The target was a YHS domain-containing protein from Verrucomicrobiae, or possibly a single domain of it. The binding site spanned helices and loops on its surface.

Target sequence: MKTLHGCLAACILLASCAQDAEQPTAHAVSRIAPPKPKPAPMPYPLETCLVTDDDLDEMDERVSTVHRGQTFEFCCKPCLAKFKKHPEKYAAIFSSKQ

The starting design, a 92-residue helical minibinder: QSLVEEVYYYRRHLGKEEAARLARALLRAVPIEVIAREFRRASSPKRKRAFAMSLFRAAKRMRREGERLSPEQERFLREAKRVLEEIAARMA

Predicted starting complex, target first:
Amino acid sequence: MKTLHGCLAACILLASCAQDAEQPTAHAVSRIAPPKPKPAPMPYPLETCLVTDDDLDEMDERVSTVHRGQTFEFCCKPCLAKFKKHPEKYAAIFSSKQ
Amino acid sequence: QSLVEEVYYYRRHLGKEEAARLARALLRAVPIEVIAREFRRASSPKRKRAFAMSLFRAAKRMRREGERLSPEQERFLREAKRVLEEIAARMA
Repeated sequence: MKTLHGCLAACILLASCAQDAEQPTAHAVSRIAPPKPKPAPMPYPLETCLVTDDDLDEMDERVSTVHRGQTFEFCCKPCLAKFKKHPEKYAAIFSSKQ
Repeated sequence: QSLVEEVYYYRRHLGKEEAARLARALLRAVPIEVIAREFRRASSPKRKRAFAMSLFRAAKRMRREGERLSPEQERFLREAKRVLEEIAARMA
């Protein structure tokens, strides 16, 4: 029951599927190319929490988030939560401190 | 003058490092129950924050230098952190 004629038919079917591949155009290649790597977010440049103005070095732990490619660091979860509720308010404060 | 007010004065006028040196002296010399009582009695969020942050800086340096804090001191520092988080949560 192991005959070459079953293998021969399978080879023909495989050959038929493989032979119809198209050459992509330059436009089509750009559409099927893998996504470009996302740029790494900018590190947080300040020493203080935007919400409390506390020195981040005085804390054992920090929490952080990324907003529009910029990392923001905070002294605690409630401060991160405030930033997430009003990100544009704190982004403006951030800009004023640079 | 309360301990909270003294630390706040140091922090405002002498800086964070001098206030932390005072806070370290307090942790070494003053029973933690007295420190905790003064912290809880202070009504000003700004003064509570200055006091607690100075204690955190002092404690961080003590641990880094191999000086152990008591379990009661560590428990108080965790309480103070929770209070500061509650204050932050209530800010507009």

The target's site included an acidic stretch (D54, D55, D57, E58 and D60) surrounding M59, along with V51, T52, C76, P78, C79, K82 and K89. Every structure and every effect on binding described here was computed by a prediction model, not measured. A script chose the swaps, which are all in the binder, and each mutant was compared with the baseline, the best design up to that point.

## Mutant 1: R63Q

R63Q came out behind the starting design in the prediction. It removed a positive charge from the binder's helix 4, but neither design could be placed reliably on the target, so contacts could not explain the difference. The start remained the baseline.

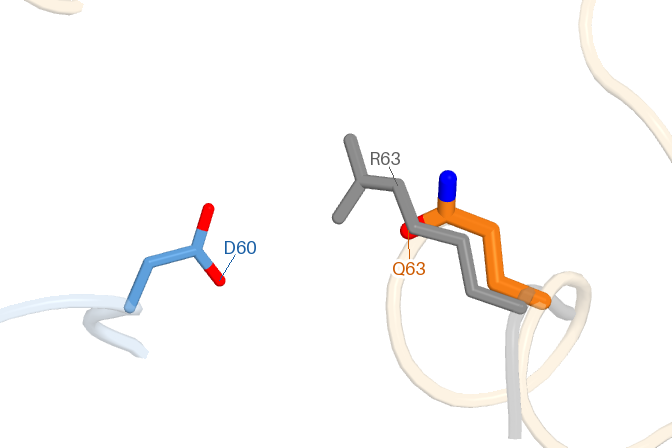
R63Q near target D60, with the old side chain in gray, the new one in orange and the target in blue. Throughout, dashed lines are the polar contacts of just the one model drawn; the text goes by what most predictions agree on, which may be fewer bonds.

## Mutant 2: R12E/A89R

R12E/A89R moved far ahead in the prediction and became the baseline. The binder now had a defined placement, with R89 in helix 5 resting against target P78 and making a backbone hydrogen bond to target K82. E12, in helix 1, found no lasting partner. That made A89R the more obvious contributor, though neither swap was tested alone.

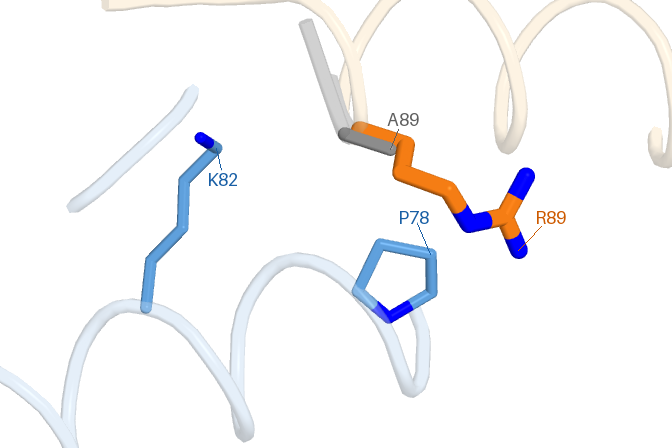
A89R with target P78 and K82.

## Mutant 3: R11Q

With R11Q, the design fell far behind in the prediction. R11, in helix 1, had formed a salt bridge with target E58, and the mutant had no clear binding position. Glutamine can donate hydrogen bonds but is neutral, which suggested that charge mattered here. R11 stayed.

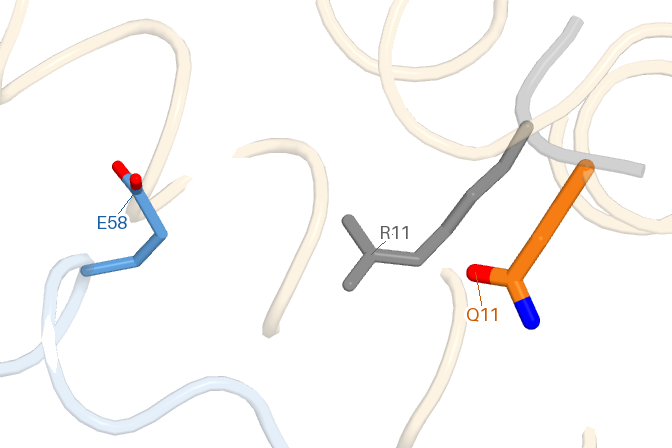
R11Q beside target E58.

## Mutant 4: A88M

The prediction put A88M far behind the baseline, and it was dropped. A88 in helix 5 had only grazed target T52, C76, P78, C79 and K82. With methionine, the model could no longer settle on a complex, perhaps because the longer side chain did not fit.

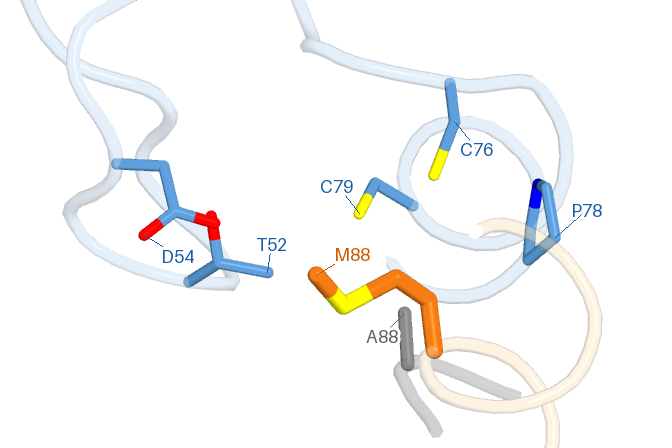
A88M among target T52, D54, C76, P78 and C79.

## Mutant 5: R11N/R63K/M91L

R11N/R63K/M91L trailed by a wide margin in the prediction. In the baseline, R11 and R63 formed salt bridges with target E58 and D60 respectively, while loop residue M91 lay against target T52 and made a backbone hydrogen bond to target K82. The mutant lost its clear placement and was discarded. Given R11Q, losing R11 may have been enough, so the other swaps could not be judged.

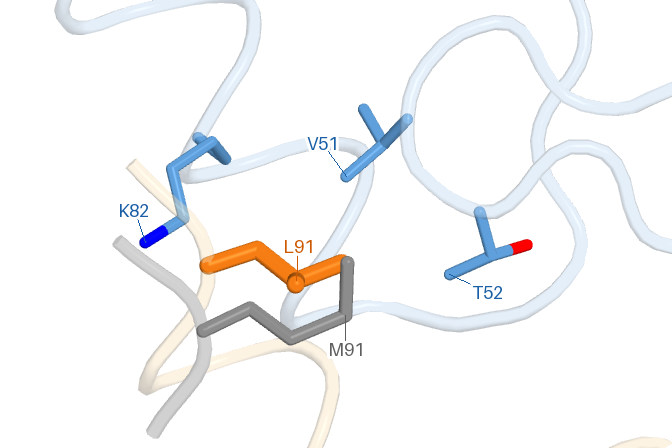
M91L with target V51, T52 and K82.

## Mutant 6: R89Y

R89Y landed far behind in the prediction. Arginine had contacted target P78 and K82, whereas tyrosine left the binder's position uncertain. A rigid ring may be unable to lie along the proline as arginine's flexible chain did. The baseline kept R89.

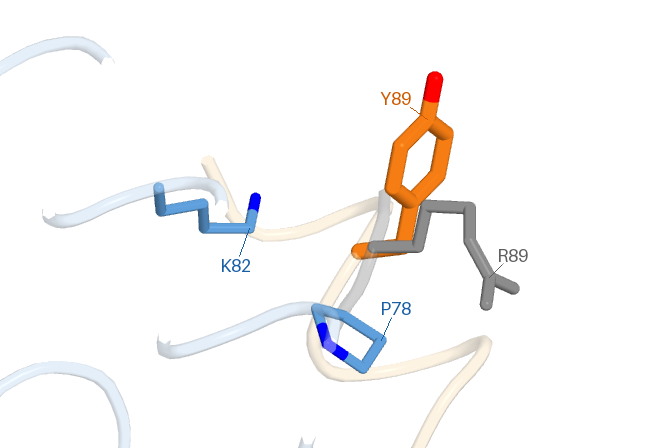
R89Y next to target P78 and K82.

## Mutant 7: E85D

E85D came out behind in the prediction and was not kept. E85, in helix 5, had packed against target C76 and P78, but aspartate only brushed them. Since it has the same charge and is one carbon shorter, reach was the likely issue.

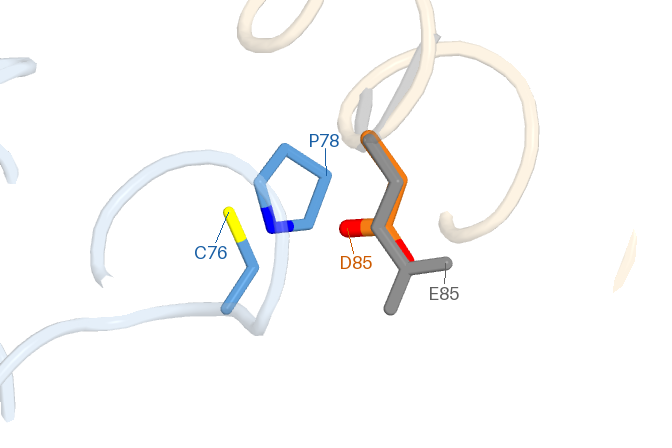
E85D with target C76 and P78.

## Mutant 8: M53R

M53R pulled far ahead in the prediction. The methionine in helix 4 had rested against target D54, E58 and M59. Arginine preserved that packing and added salt bridges to D54 and E58, plus a hydrogen bond to the backbone of target D55. A long chain with a charged tip apparently suited this acidic patch better than a nonpolar one. The swap joined the baseline.

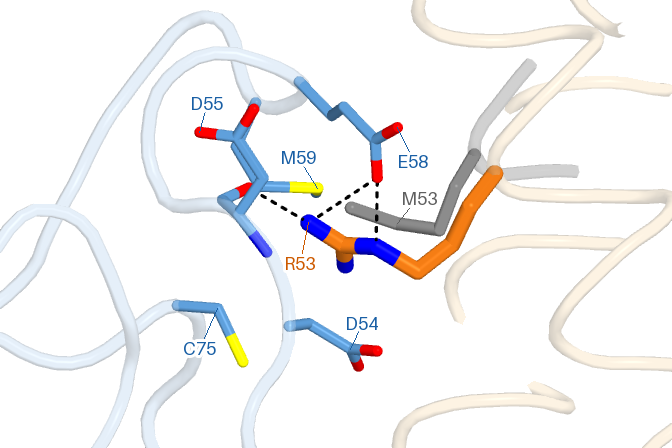
M53R among target D54, D55, E58 and M59.

## Mutant 9: E85L/R89Q

E85L/R89Q finished far behind in the prediction and was rejected. The old helix 5 residues had together covered target C76, P78 and K82, and no dependable arrangement emerged without them. Either swap, or both, could have been responsible.

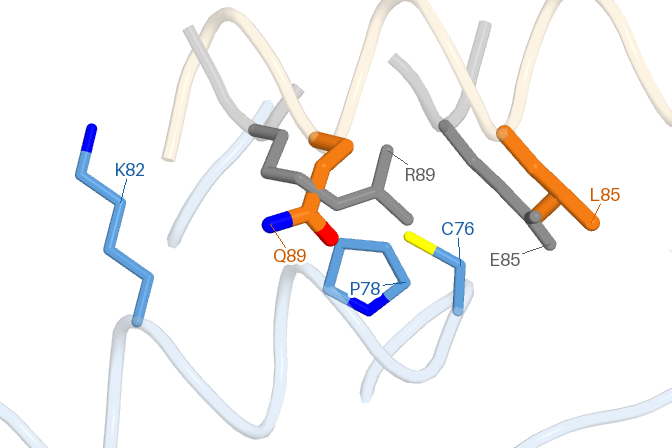
E85L and R89Q with target C76, P78 and K82.

## Mutant 10: K60H/E85W/A88E

The prediction left K60H/E85W/A88E far behind. K60 in helix 4 had hydrogen-bonded to the backbone of target D57 and M59, while E85 and A88 faced target C76 and P78. The mutant could not be positioned with confidence. Histidine's shorter reach or crowding along helix 5 might explain this, but the effects were not separated. None of the swaps was kept.

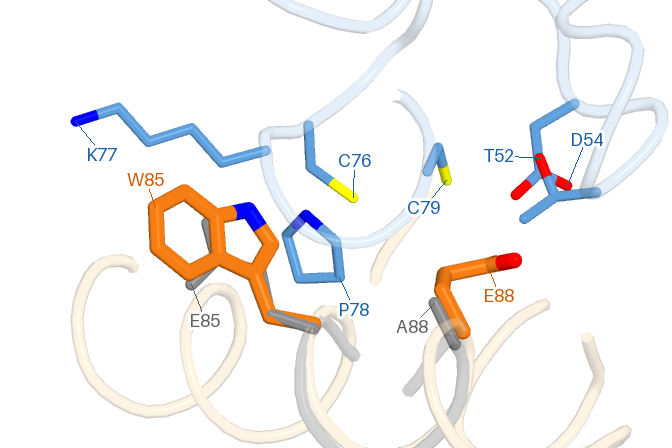
A88E and E85W laid onto the earlier design's pose, near target T52, D54, C76, K77, P78 and C79.

## Mutant 11: A42S

A42S came out about level in the prediction. Neither alanine nor serine at this binder loop position touched the target consistently, and the baseline did not change.

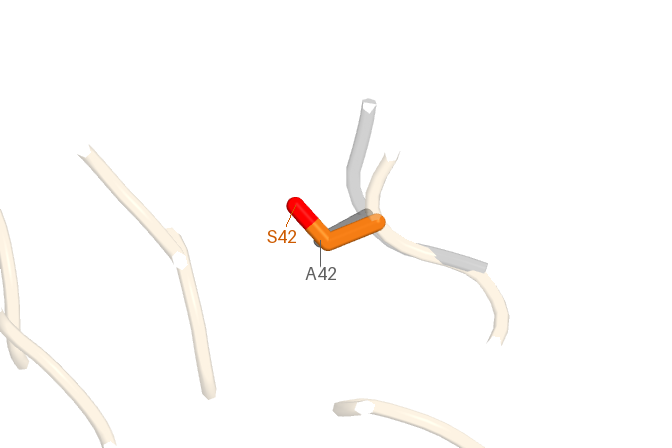
A42S, with no target residue close enough to draw.

## Mutant 12: V34R/A42S/R53H

V34R/A42S/R53H came out ahead in the prediction, and all three swaps were carried forward. H53 made hydrogen bonds to target D54 and E58 in place of arginine's salt bridges. It still packed against target D54 and M59, but the bond to the target's D55 backbone was gone. Elsewhere, binder K16 gained packing against D55.

R34 in helix 3 and S42 had no persistent target contacts, and A42S alone had made little difference. R53H was therefore a plausible source of the gain, although an indirect effect of V34R could not be excluded.

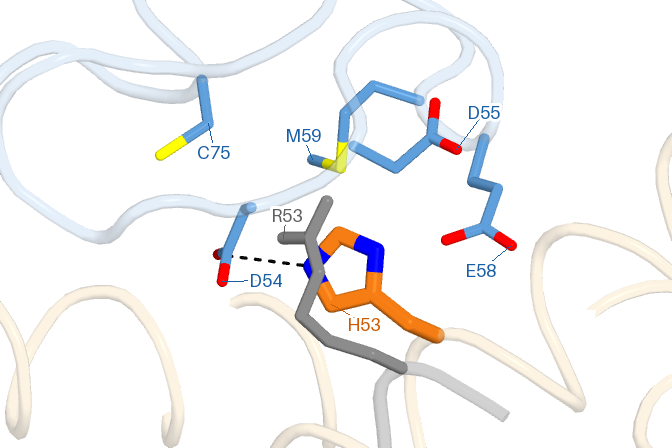
R53H among target D54, D55, E58 and M59.

## Mutant 13: R11Y

R11Y dropped far behind in the prediction and was set aside. Tyrosine lost the salt bridge to target E58 and found no stable replacement. Binder K16 also stopped packing against target D55, as did binder H53 and K81 against target M59. New contacts, from binder R49 to the target's T52 backbone and binder K60 to target D57, did not compensate. R11 seemed to help hold the wider interface in position.

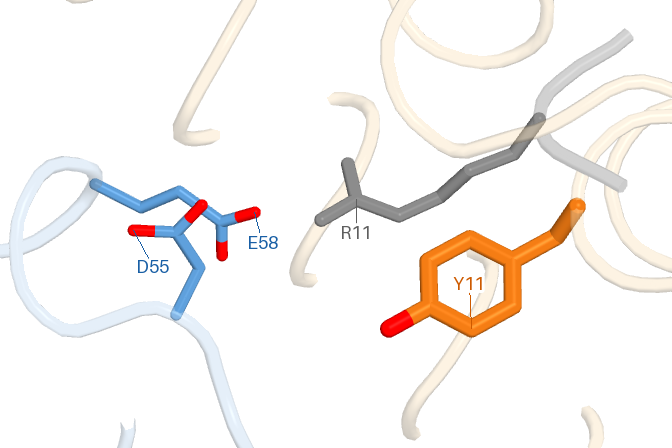
R11Y near target D55 and E58.

## Mutant 14: R61E

R61E roughly tied with the baseline in the prediction and was not adopted. Neither residue at this helix 4 position engaged the target steadily. Binder R57 lost its salt bridge to target D55, at no evident cost.

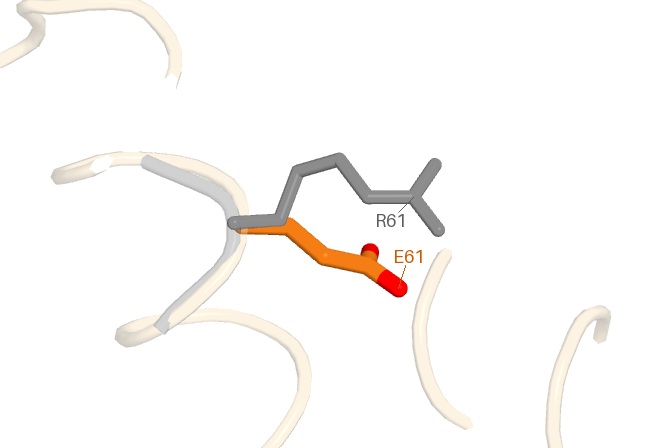
R61E, with no target residue within drawing range.

## Mutant 15: P45A

For P45A, the prediction was essentially unchanged. Both proline and alanine at this spot in helix 4 lacked regular contact with the target, and the proline stayed.

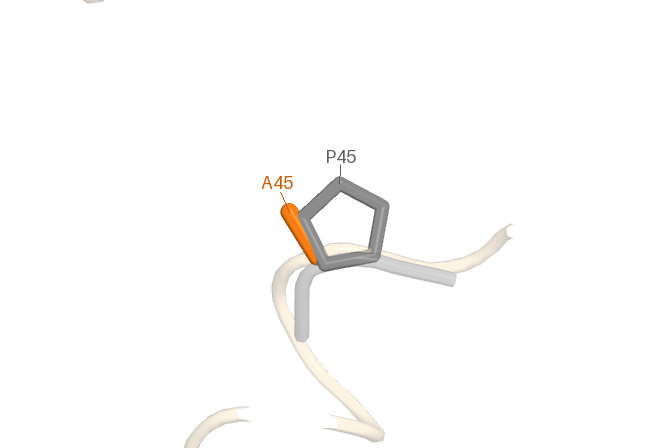
P45A, with no target residue near enough to show.

## Mutant 16: A80Q

A80Q ran about even in the prediction and was left out. Although it sat in helix 5 with E85 and R89, position 80 made no sustained target contact with either side chain.

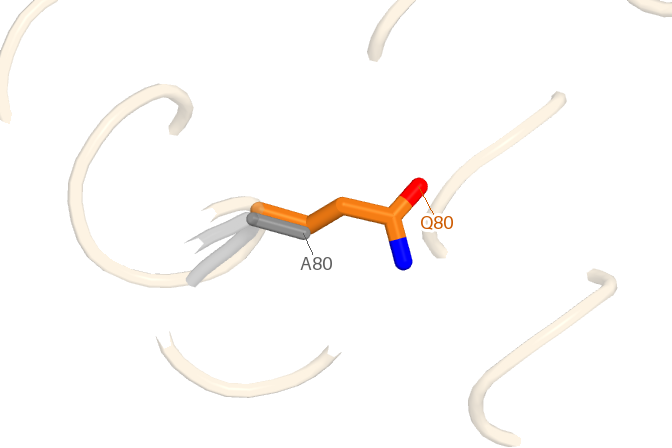
A80Q, too far from the target for any of its residues to appear.

## The resulting design

The best design was mutant 12, which carried R12E/V34R/A42S/M53H/A89R relative to the start and came out far ahead of it in the prediction.

Its sequence: QSLVEEVYYYREHLGKEEAARLARALLRAVPIERIAREFRRSSSPKRKRAFAHSLFRAAKRMRREGERLSPEQERFLREAKRVLEEIARRMA

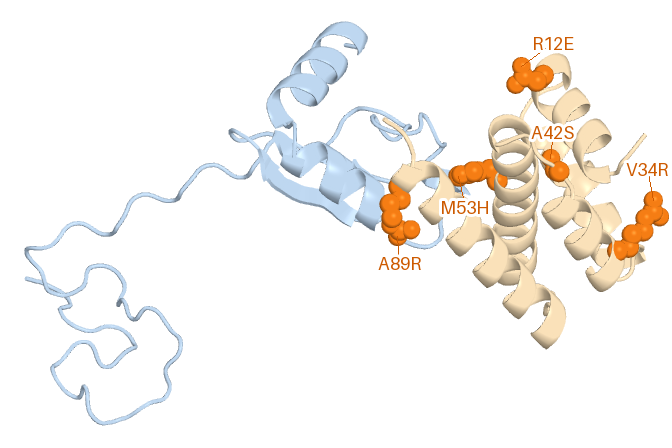
The whole final complex, with the target in pale blue, the binder in pale orange and side chains that differ from the start as orange spheres.

Across from the target's acidic stretch, the predictions favored positive charges and hydrogen-bond donors. Binder R11 paired with target E58, and every mutant that replaced it fell far behind. Binder K16, R49, R57 and R63 supplied further salt bridges, while K60 reached the target's backbone. Position 53 did best with a side chain that could both pack and hydrogen-bond: arginine, or histidine alongside its companion swaps.

The rest of the modelled interface relied largely on packing, with binder F56 and K81 on target M59, binder E85 on target C76, binder R89 on target P78 and binder M91 on target T52. Here the predictions favored glutamate's reach at binder position 85, a small residue at 88 and a long, flexible arginine at 89. They argued against neutralizing 11, shortening 85, adding bulk at 88 or putting tyrosine at 89.